Researcher: Here are the two sequences. The target is the endolytic transglycosylase MltG from bacteria, possibly just one domain of it:
Target: MVKKLPVDQQKDLSLHQIVTLASIIEKETGAAYERPFIAGVFLNRLQKKMRLQSDPTVIYGIEGFNGNITKNDLRRPTPYNTYVISGLPPGPICSPGKEALEAVLFPAETRALYFVSRNDGTHTFSNSLKEHNRAVRKYQKRVKRENKK
The binder is a 63-residue minibinder:
Starting binder: QFSSSEEERRYEAEYKRQILEILFEKLIKLLKKSKKSNDDDKKKIKKKIKKVIKLILYIMFNQ

Computed backbone of the complex, before any changes:
Amino acid sequence: MVKKLPVDQQKDLSLHQIVTLASIIEKETGAAYERPFIAGVFLNRLQKKMRLQSDPTVIYGIEGFNGNITKNDLRRPTPYNTYVISGLPPGPICSPGKEALEAVLFPAETRALYFVSRNDGTHTFSNSLKEHNRAVRKYQKRVKRENKK
Amino acid sequence: QFSSSEEERRYEAEYKRQILEILFEKLIKLLKKSKKSNDDDKKKIKKKIKKVIKLILYIMFNQ
């Protein structure tokens, strides 16, 4: 095992892991200014040994995706499904662009662990599951598929 | 995903280059900002410069 220098925000991420995380951020929909905050959430989860629970990592394995992730999809034990695996997938789910790479390299300083769509192209960020569940109830009328985010 | 280990090395080298470009662009911006800043702001900017240099060295020598 190759020892990596710790960085405040990246916690021993290799080059491959930086690209992998950036690919997840590339596929997380949001305003451009939110990418550093989304990166911050994922880095916080990695630091706390929490699963990333990223919907794009579930979608990656679905041929002919129709826009709806089912409960069965969330439980499917693919190597990429971050609702099932701990940490990062084995590799990128797309070719990340410059802005997604920048967000990993220069994440927002945040303690947030959760985010949920406000359904206007932006997200609400939360520090606790209790706060997150309130935000989910407020912004997601069909709330069940997002419960563990 | 990769058909050979040589293809994997080429993709990693390409992203290493892209990441270093991002870091050097940030470093140049911080250096320019430092030249235009008062002494108190220079101190904060120099801390950011140090962090960016450490990350550049990490990417160059630990990948």
């Amino acid at each position: 095992m190759v020892k990596k220098l710790p960085v405040d925000q990246q916690k021993d991420l290799s080059l491959h892991q930086i690209v992998t995380l950036a690919s997840i951020i590339e596929k997380e929909t949001g305003a451009a200014y939110e990418r550093p905050f989304i990166a911050g959430v994922f880095l916080n989860r990695l630091q706390k040994k929490m699963r990333l629970q990223s919907d794009p990592t579930v979608i990656y394995g679905i041929e002919g995706f129709n826009g709806n992730i089912t409960k069965n999809d969330l439980r499917r034990p693919t190597p990429y499904n971050t609702y099932v695996i701990s940490g990062l997938p084995p590799g990128p789910i797309c070719s990340p662009g410059k802005e997604a790479l920048e967000a990993v390299l220069f994440p927002a300083e945040t303690r947030a662990l959760y985010f949920v769509s406000r359904n206007d192209g932006t997200h609400t960020f939360s520090n606790s599951l209790k706060e997150h569940n309130r935000a989910v109830r407020k912004y997601q009328k069909r709330v069940k598929r997002e419960n563990k985010k | 995903q990769f058909s050979s280990s040589e293809e994997e090395r080429r993709y990693e080298a390409e992203y290493k280059r892209q990441i270093l470009e991002i870091l050097f662009e940030k470093l140049i911006k911080l250096l320019k900002k430092s030249k235009k800043s008062n002494d108190d702001d220079k101190k904060k900017i120099k801390k950011k410069i140090k962090k960016v240099i450490k990350l550049i060295l990490y990417i160059m020598f630990n990948q």
Where does it sit?

Modeller: On a patch built from target helix residues, including Leu15, His16, Val19, Lys98, Leu101, Glu102 and Leu105, and from loop residues such as Leu13, Pro96 and Phe106. Binder helix 1 supplies most of the contact: Tyr15 lies against Val19, Pro96 and Leu101, while Ile19, Ile22 and Leu23 cover the Leu101 to Phe106 stretch. Binder Glu25 forms a salt bridge with target Lys98. From helix 2, Val52 meets Phe106 and the Tyr58 side chain hydrogen-bonds to the backbone of Leu13. Structures and outcomes alike are computed: I can offer a predicted shift in binding, never a measured one. This starting binder is the reference.

Researcher: Which direction does binding move with p.Gln1Gly + p.Tyr15Leu + p.Gln63Tyr?

Modeller: Downward, and by a large margin, in the predictions. Leu15 of the binder still touches target Val19 and picks up Leu15 and His16, but it gives up Pro96 and Leu101. At the C-terminal end, Tyr63 trades a hydrogen bond to the backbone of target Leu15 for one to Lys3, and binder Tyr58 moves its own from Leu13 to Lys4. Gly1 loses only a marginal contact with Tyr60. A likely factor is that leucine is smaller than tyrosine and has no ring to cover Pro96, though three swaps share the result.

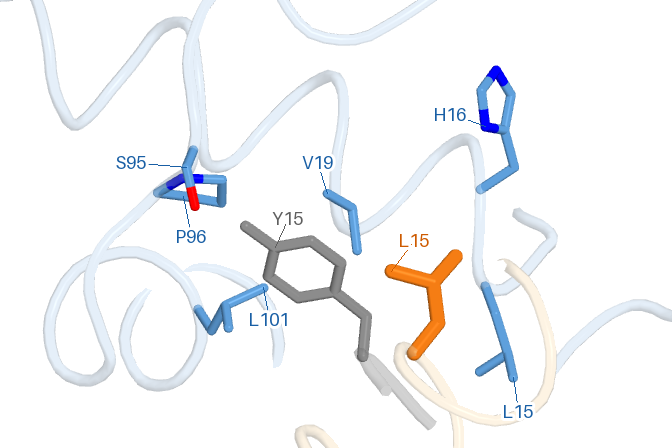
Close-up of p.Tyr15Leu, with the old side chain in gray, the new one in orange and target residues Leu15, His16, Val19, Ser95, Pro96 and Leu101 in blue. In every panel, a dashed line is a polar contact in that particular model; the discussion ignores those that don't recur across predictions.

Researcher: Is it true, as my colleague thinks, that the p.Tyr15Val + p.Lys26Leu mutant binds the target more poorly than the reference?

Modeller: Yes, your colleague is right as far as the model goes, and the predicted drop is large. Val15 keeps target Val19 but loses Pro96 and Leu101. Leu26, further along helix 1, still rests against Phe106 as the lysine did. Nearby, binder Ile22 lets go of Leu105. Valine is probably too short to fill tyrosine's place, but the pair was changed together.

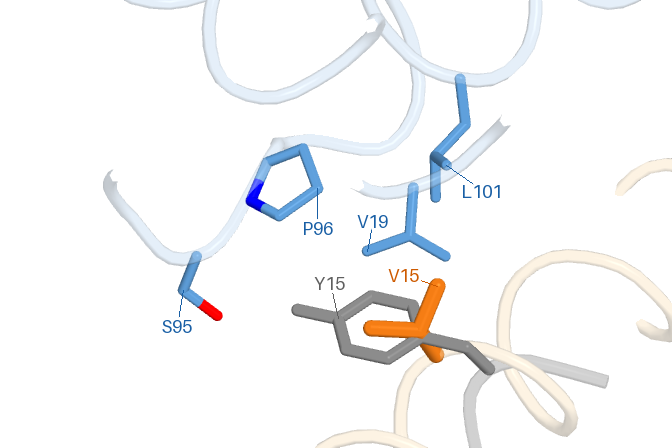
Close-up of p.Tyr15Val, with target residues Val19, Ser95, Pro96 and Leu101 drawn.

Researcher: Report the expected binding outcome of p.Ile19Val + p.Leu23Tyr + p.Tyr58Asn relative to the reference.

Modeller: Likely impaired relative to the reference, and severely. In the reference, Ile19 and Leu23 sit against target Leu105, with Leu101 and Phe106 on either side, and Tyr58 bonds to the Leu13 backbone. In the mutant none of the three new residues keeps a steady contact, and the binder adopts a different pose. Asparagine has no aromatic ring to replace tyrosine's, which may contribute, but the contacts can't say which swap moves the binder.

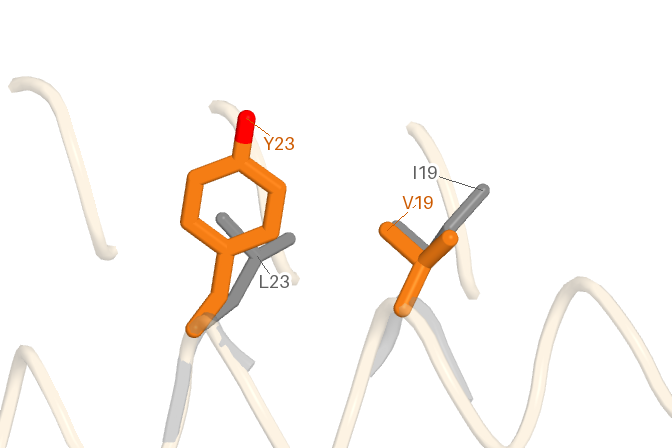
Close-up of p.Ile19Val and p.Leu23Tyr, with the old binder laid onto the new pose and no target residue close enough to be drawn.

Researcher: Does the binder bind the target better with p.Tyr11Phe + p.Lys51Arg?

Modeller: Yes, better, according to the prediction. Tyr11, near the start of helix 1, had no steady contact; Phe11 lies against target Val19 and Pro92. Arg51 on helix 2 comes only marginally near Asp8 and Gln10, and binder Tyr58 adds packing against Leu13. Phenylalanine lacks tyrosine's polar hydroxyl, which plausibly suits this greasy spot, but the two swaps can't be separated. This mutant becomes the reference.

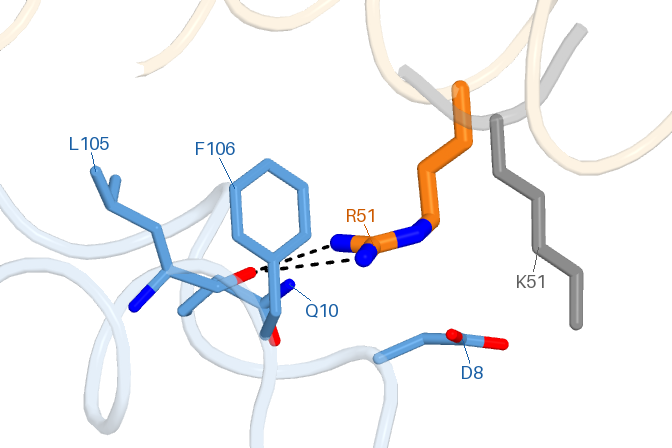
Close-up of p.Lys51Arg, with target residues Asp8, Gln10, Leu105 and Phe106 drawn.

Researcher: Is p.Tyr15Trp + p.Ile59Val an upgrade?

Modeller: No, a downgrade in the predictions. Trp15 still covers target Val19, Pro96 and Leu101, but the tyrosine's side-chain hydrogen bond to the Pro96 backbone is gone. The neighbours suffer too: binder Phe11 loses Val19, Lys16 loses Leu15, and Tyr58 leaves Leu13 for Lys11. Ile19 gains Leu15 in return. Val59, on helix 2, drops a faint contact with Ile18. Tryptophan's extra bulk may be what crowds the neighbours.

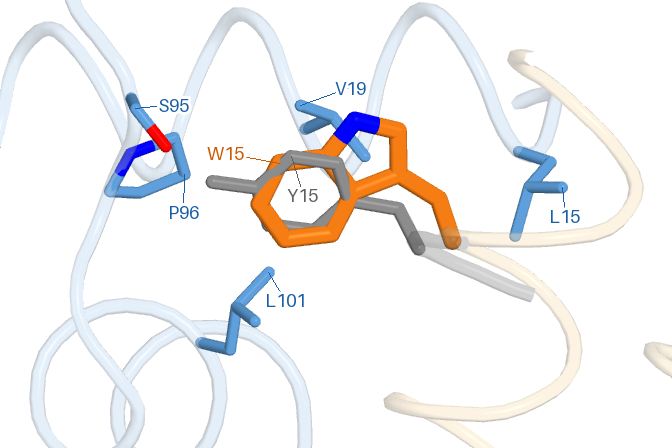
Close-up of p.Tyr15Trp, with target residues Leu15, Val19, Ser95, Pro96 and Leu101 drawn.

Researcher: Which direction does binding move with p.Phe2Leu + p.Glu12Met + p.Gln18His?

Modeller: Nowhere; the prediction stays flat. Glu12 on helix 1 only grazes target Leu15 and His16, whereas Met12 settles against both and Val19 as well. Position 2, in the N-terminal loop, has no steady contact either way, and His18 stays as marginal to Leu101 as the glutamine was. The contacts don't explain why the extra packing brings no gain. The reference stands.

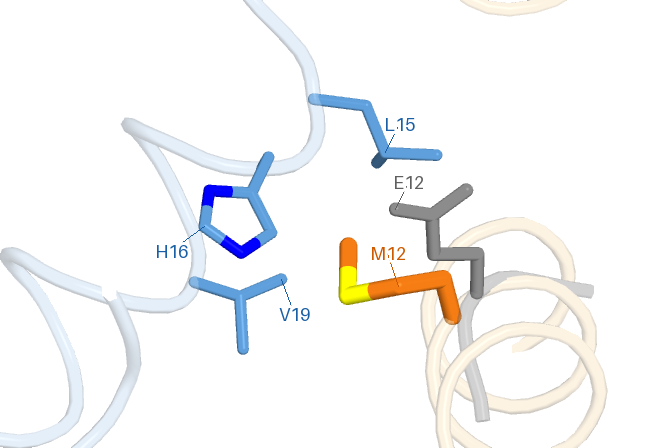
Close-up of p.Glu12Met, with target residues Leu15, His16 and Val19 drawn.

Researcher: Is it true, as my colleague thinks, that the p.Phe11Val + p.Tyr15Ile + p.Ile22His mutant binds more poorly than the reference?

Modeller: Yes, your colleague's view matches the model, by a large margin. The mutant has no reliable predicted placement, so there are no new contacts to read. At stake are Phe11 on target Val19 and Pro92, Tyr15 on Val19, Pro96 and Leu101, and Ile22 among Lys98, Leu101, Glu102 and Leu105. Histidine is more polar than isoleucine and probably fits poorly beside those leucines, but all three swaps touch the core of the interface.

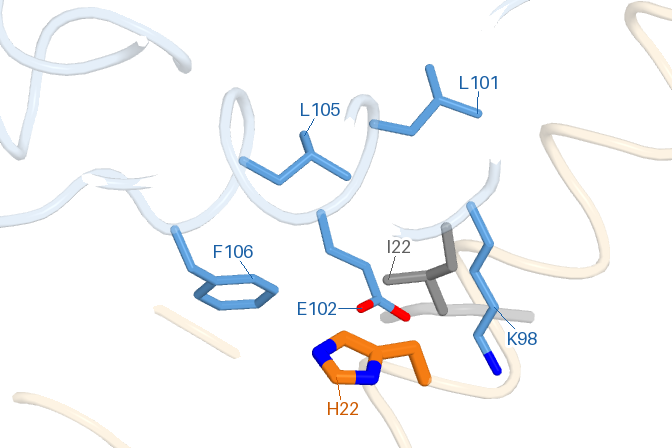
Close-up of p.Ile22His, with target residues Lys98, Leu101, Glu102, Leu105 and Phe106 drawn.

Researcher: Report the expected binding outcome of p.Ser5Ala + p.Asp39Gly relative to the reference.

Modeller: Likely comparable to the reference. Ser5 is at the beginning of helix 1 and Asp39 is on helix 2; neither has a steady contact with the target, and neither do Ala5 and Gly39. With nothing at the interface altered, a flat prediction is unsurprising. The reference is unchanged.

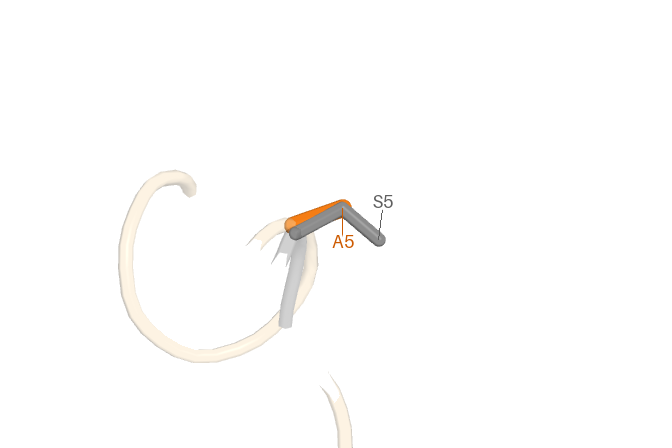
Close-up of p.Ser5Ala, with no target residue close enough to be drawn.

Researcher: Does the binder bind the target better with p.Glu12Lys + p.Leu23Ala + p.Arg51Tyr?

Modeller: No, worse, by prediction, despite some new contacts. Tyr51 reaches target Val7 and Phe106 and hydrogen-bonds to Gln10 and to the Leu105 backbone. Binder Leu55 also closes on Leu105 and Phe106. Against that, Ala23 loses Leu105 and keeps only a trace of Phe106, while Lys12 just grazes Leu15. Alanine is much smaller than leucine, so a poorly filled spot at 23 may outweigh the gains.

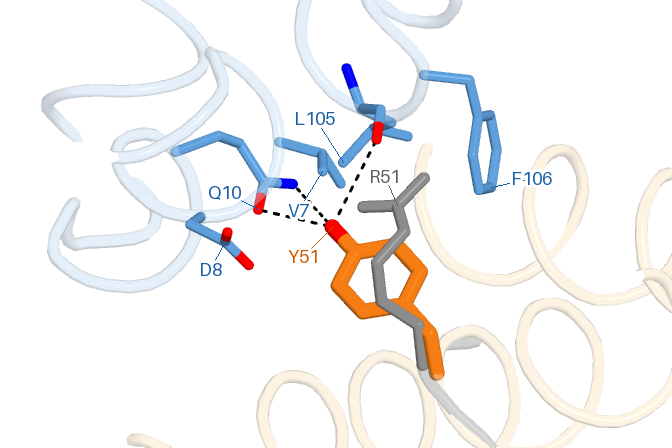
Close-up of p.Arg51Tyr, with target residues Val7, Asp8, Gln10, Leu105 and Phe106 drawn.

Researcher: Is p.Phe11Ile + p.Leu55Pro an upgrade?

Modeller: No, a downgrade, and a large one in the model. Ile11 has no steady contact where Phe11 had target Val19 and Pro92. Pro55 finds Val7, but the whole pose shifts: binder Tyr15 loses its hydrogen bond to the Pro96 backbone, Ile19 loses Leu101 and Leu23 loses Leu105. Proline is a poor fit inside a helix, which may account for the shift, although the loss of the ring at 11 can't be excluded.

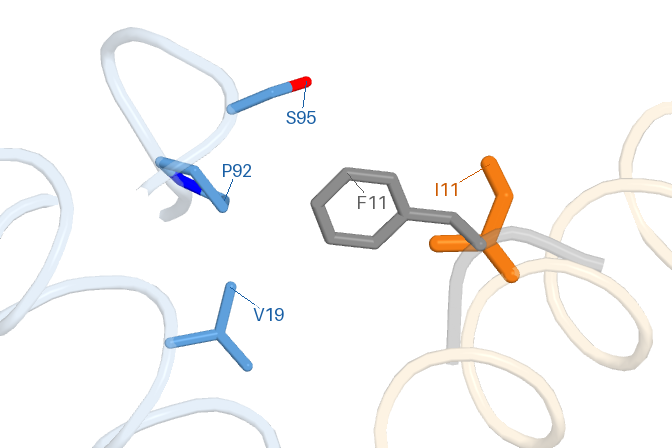
Close-up of p.Phe11Ile, with target residues Val19, Pro92 and Ser95 drawn.

Researcher: Which direction does binding move with p.Arg51Met + p.Tyr58Gln + p.Ile59Leu?

Modeller: Downward in the predictions. Met51 now rests against target Asp8, which the arginine only approached. Gln58 gives up both the packing on Leu13 and the hydrogen bond to its backbone, keeping a faint contact with Lys11. Leu59 loses its slight touch on Ile18. The plainest candidate is position 58, since glutamine has no aromatic ring, but the three swaps come as a set.

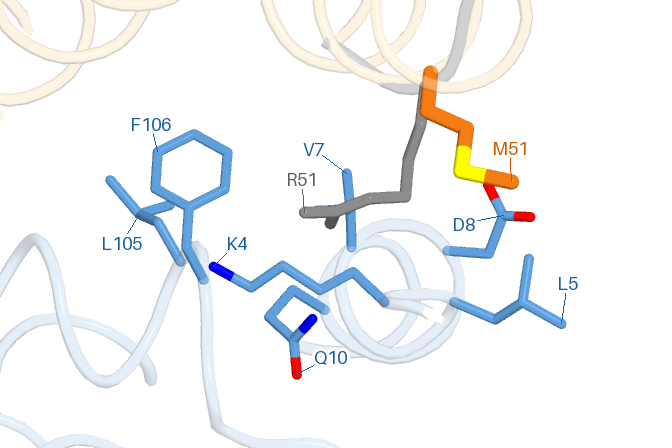
Close-up of p.Arg51Met, with target residues Lys4, Leu5, Val7, Asp8, Gln10, Leu105 and Phe106 drawn.

Researcher: Is it true, as my colleague thinks, that the p.Lys16Phe + p.Ile19Lys mutant binds more poorly than the reference?

Modeller: Yes, the model sides with your colleague, and the predicted loss is large. No dependable pose emerges. In the reference, binder Lys16 lies along target Leu15, and Ile19 is surrounded by Ile18, Leu101 and Leu105. A charged lysine among those three greasy residues is a likely problem, though Phe16 may contribute.

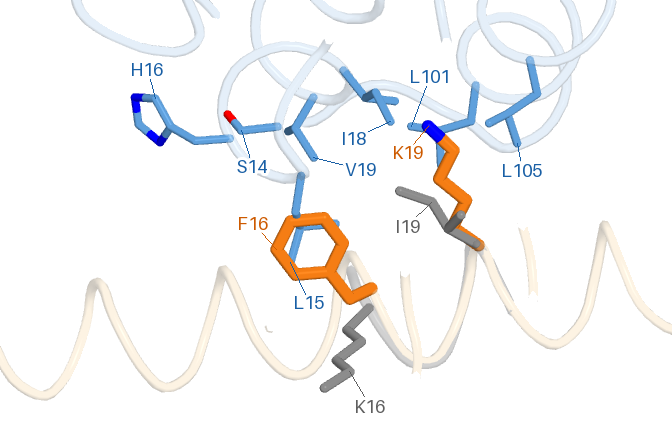
Close-up of p.Ile19Lys and p.Lys16Phe, laid onto the earlier design's pose, with target residues Ser14, Leu15, His16, Ile18, Val19, Leu101 and Leu105 drawn.

Researcher: Report the expected binding outcome of p.Glu12Asp + p.Ile19Lys + p.Leu23Tyr relative to the reference.

Modeller: Likely impaired relative to the reference, again severely, and again without a trustworthy pose. Lys19 returns here with different partners, which fits the idea that charge is unwelcome beside target Ile18, Leu101 and Leu105. It isn't proof, because Tyr23 also replaces a leucine that covers Leu105 and Phe106. Glu12 had only marginal contacts to lose.

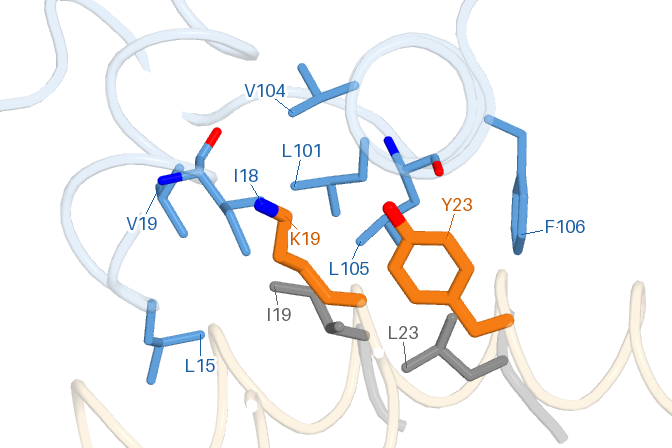
Close-up of p.Ile19Lys and p.Leu23Tyr, laid onto the earlier design's pose, with target residues Leu15, Ile18, Val19, Leu101, Val104, Leu105 and Phe106 drawn.

Researcher: Does the binder bind the target better with p.Gln1Met + p.Lys16Val + p.Lys26Phe?

Modeller: No, worse, and far worse by prediction. Met1, in the N-terminal loop, gains packing on target Tyr60, and Phe26 stays on Phe106 as the lysine did. Val16, however, merely brushes Leu15, and binder Tyr58 loses its packing on Leu13. Valine is shorter than lysine, which may explain the weaker contact at 16, but these contacts don't account for so large a fall.

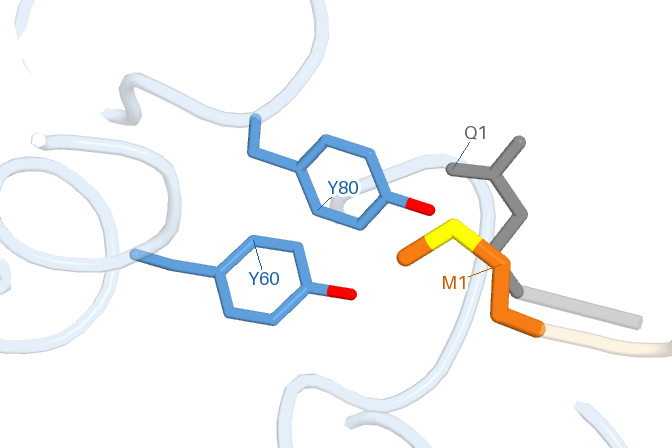
Close-up of p.Gln1Met, with target residues Tyr60 and Tyr80 drawn.

Researcher: Is p.Tyr15His + p.Leu23Ala + p.Arg51Leu an upgrade?

Modeller: No, a downgrade in the predictions. His15 keeps target Val19 and Pro96 but loses Leu101, and it exchanges the hydrogen bond to the Pro96 backbone for one to Ser95. Ala23 again loses Leu105 and nearly all of Phe106. Leu51 makes only slight contact with Val7 and Asp8. Binder Gln18 gains Leu101 and Ile22 gains Phe106, while Tyr58 loses its packing on Leu13. The small alanine is a reasonable suspect, not a proven one.

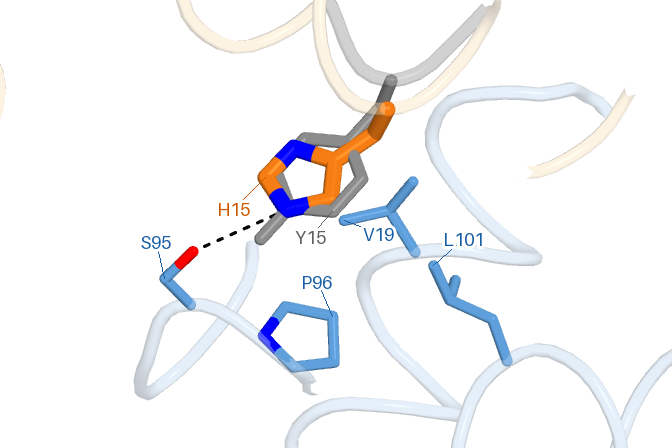
Close-up of p.Tyr15His, with target residues Val19, Ser95, Pro96 and Leu101 drawn.

Researcher: Which direction does binding move with p.Glu12Phe + p.Tyr15Met + p.Lys54Arg?

Modeller: Upward, the model predicts. Phe12 spreads over target Leu15, His16, Val19 and Pro92, where the glutamate had only grazing contacts. Met15 holds Val19 and Pro96 but gives up Leu101 and the hydrogen bond to the Pro96 backbone. On helix 2, Arg54 forms a salt bridge with Asp12, where Lys54 had no steady contact. A greasy ring at 12 and opposite charges at 54 both plausibly help, and nothing here separates them. This mutant is the new reference.

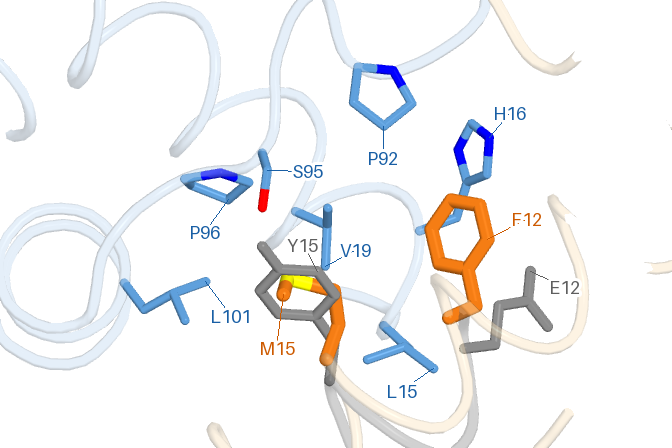
Close-up of p.Tyr15Met and p.Glu12Phe, with target residues Leu15, His16, Val19, Pro92, Ser95, Pro96 and Leu101 drawn.

Researcher: Is it true, as my colleague thinks, that the p.Gln1Gly + p.Glu25Lys + p.Lys50Ala mutant binds more poorly than the reference?

Modeller: No, predicted binding is comparable. Residue 1 bonds to target Tyr60 through its own backbone, so Gly1 can keep that bond. Position 50 has no steady contact before or after. The surprise is Lys25: it replaces a salt bridge to Lys98 with two like charges side by side, and the contacts don't explain why that costs nothing visible. The reference stays.

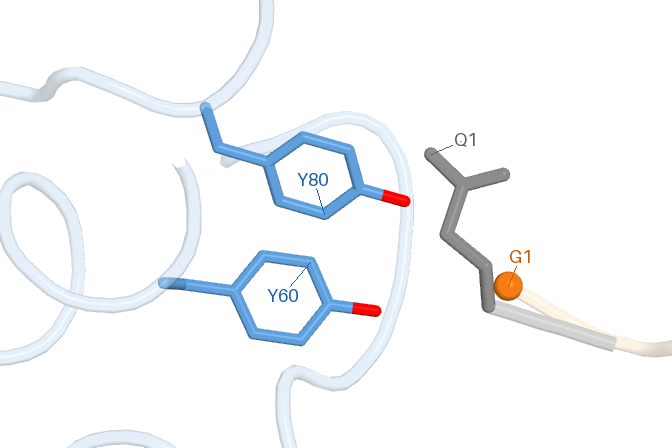
Close-up of p.Gln1Gly, with target residues Tyr60 and Tyr80 drawn.

Researcher: Report the expected binding outcome of p.Met15Trp + p.Leu23Arg + p.Tyr58Lys relative to the reference.

Modeller: Likely impaired relative to the reference, by a large margin, with no pose the model can settle on. The swaps replace Met15 on target Val19 and Pro96, Leu23 on Leu105 and Phe106, and Tyr58 on Asp12, Leu13 and Ser14. Arginine's charge probably sits badly against the greasy pair at 23, but the blame can't be divided.

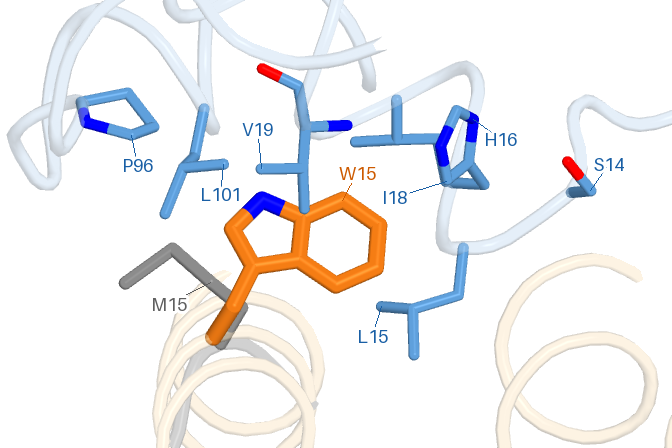
Close-up of p.Met15Trp, laid onto the earlier design's pose, with target residues Ser14, Leu15, His16, Ile18, Val19, Pro96 and Leu101 drawn.

Researcher: Which design comes out best overall?

Modeller: The reference carrying p.Tyr11Phe + p.Glu12Phe + p.Tyr15Met + p.Lys51Arg + p.Lys54Arg, which is predicted to bind better than the start.
Best design: QFSSSEEERRFFAEMKRQILEILFEKLIKLLKKSKKSNDDDKKKIKKKIKRVIRLILYIMFNQ

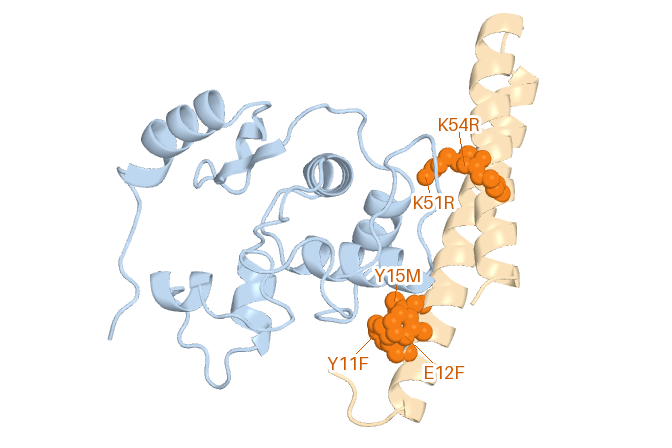
The whole final complex, with the target in pale blue, the binder in pale orange and the side chains that differ from the start as orange spheres.

Researcher: So what does this target want from a binder?

Modeller: The predictions favor a greasy face on helix 1, with these caveats: every mutant combined swaps, and whether any design really binds is unknown.

Keep Ile19, Ile22 and Leu23 against target Leu101, Leu105 and Phe106. Every mutant that altered one of them is predicted to be worse, including those with lysine at 19, histidine at 22, or alanine, tyrosine or arginine at 23.

Toward the N-terminal end of that helix, favor phenylalanine at 11 and 12, facing Val19 and Pro92, with Leu15 and His16 also within reach of 12. Valine and isoleucine at 11 appear only in much weaker mutants. Methionine at 12 looks neutral in its set.

Position 15 needs a side chain that covers Val19 and Pro96. Tyrosine and methionine both occur in good designs; leucine, valine, isoleucine, histidine and tryptophan appear only in losing sets. Covering Pro96 isn't sufficient, since histidine and tryptophan do that too. Lysine at 16 is the safe choice beside Leu15, as phenylalanine and valine fall in poor sets.

On helix 2, keep an aromatic tyrosine at 58 near Leu13, and favor arginine at 54 to pair with Asp12. Arginine at 51 belongs to the best design, while tyrosine, methionine and leucine there come only with losses.

Avoid charge in the greasy centre, undersized side chains at 23, and proline within helix 2. Positions 5 and 39, away from the contacts, seem free to vary. The salt bridge from Glu25 to Lys98 looks sensible, yet the model shows no clear cost when it is reversed, so I'd treat it as optional.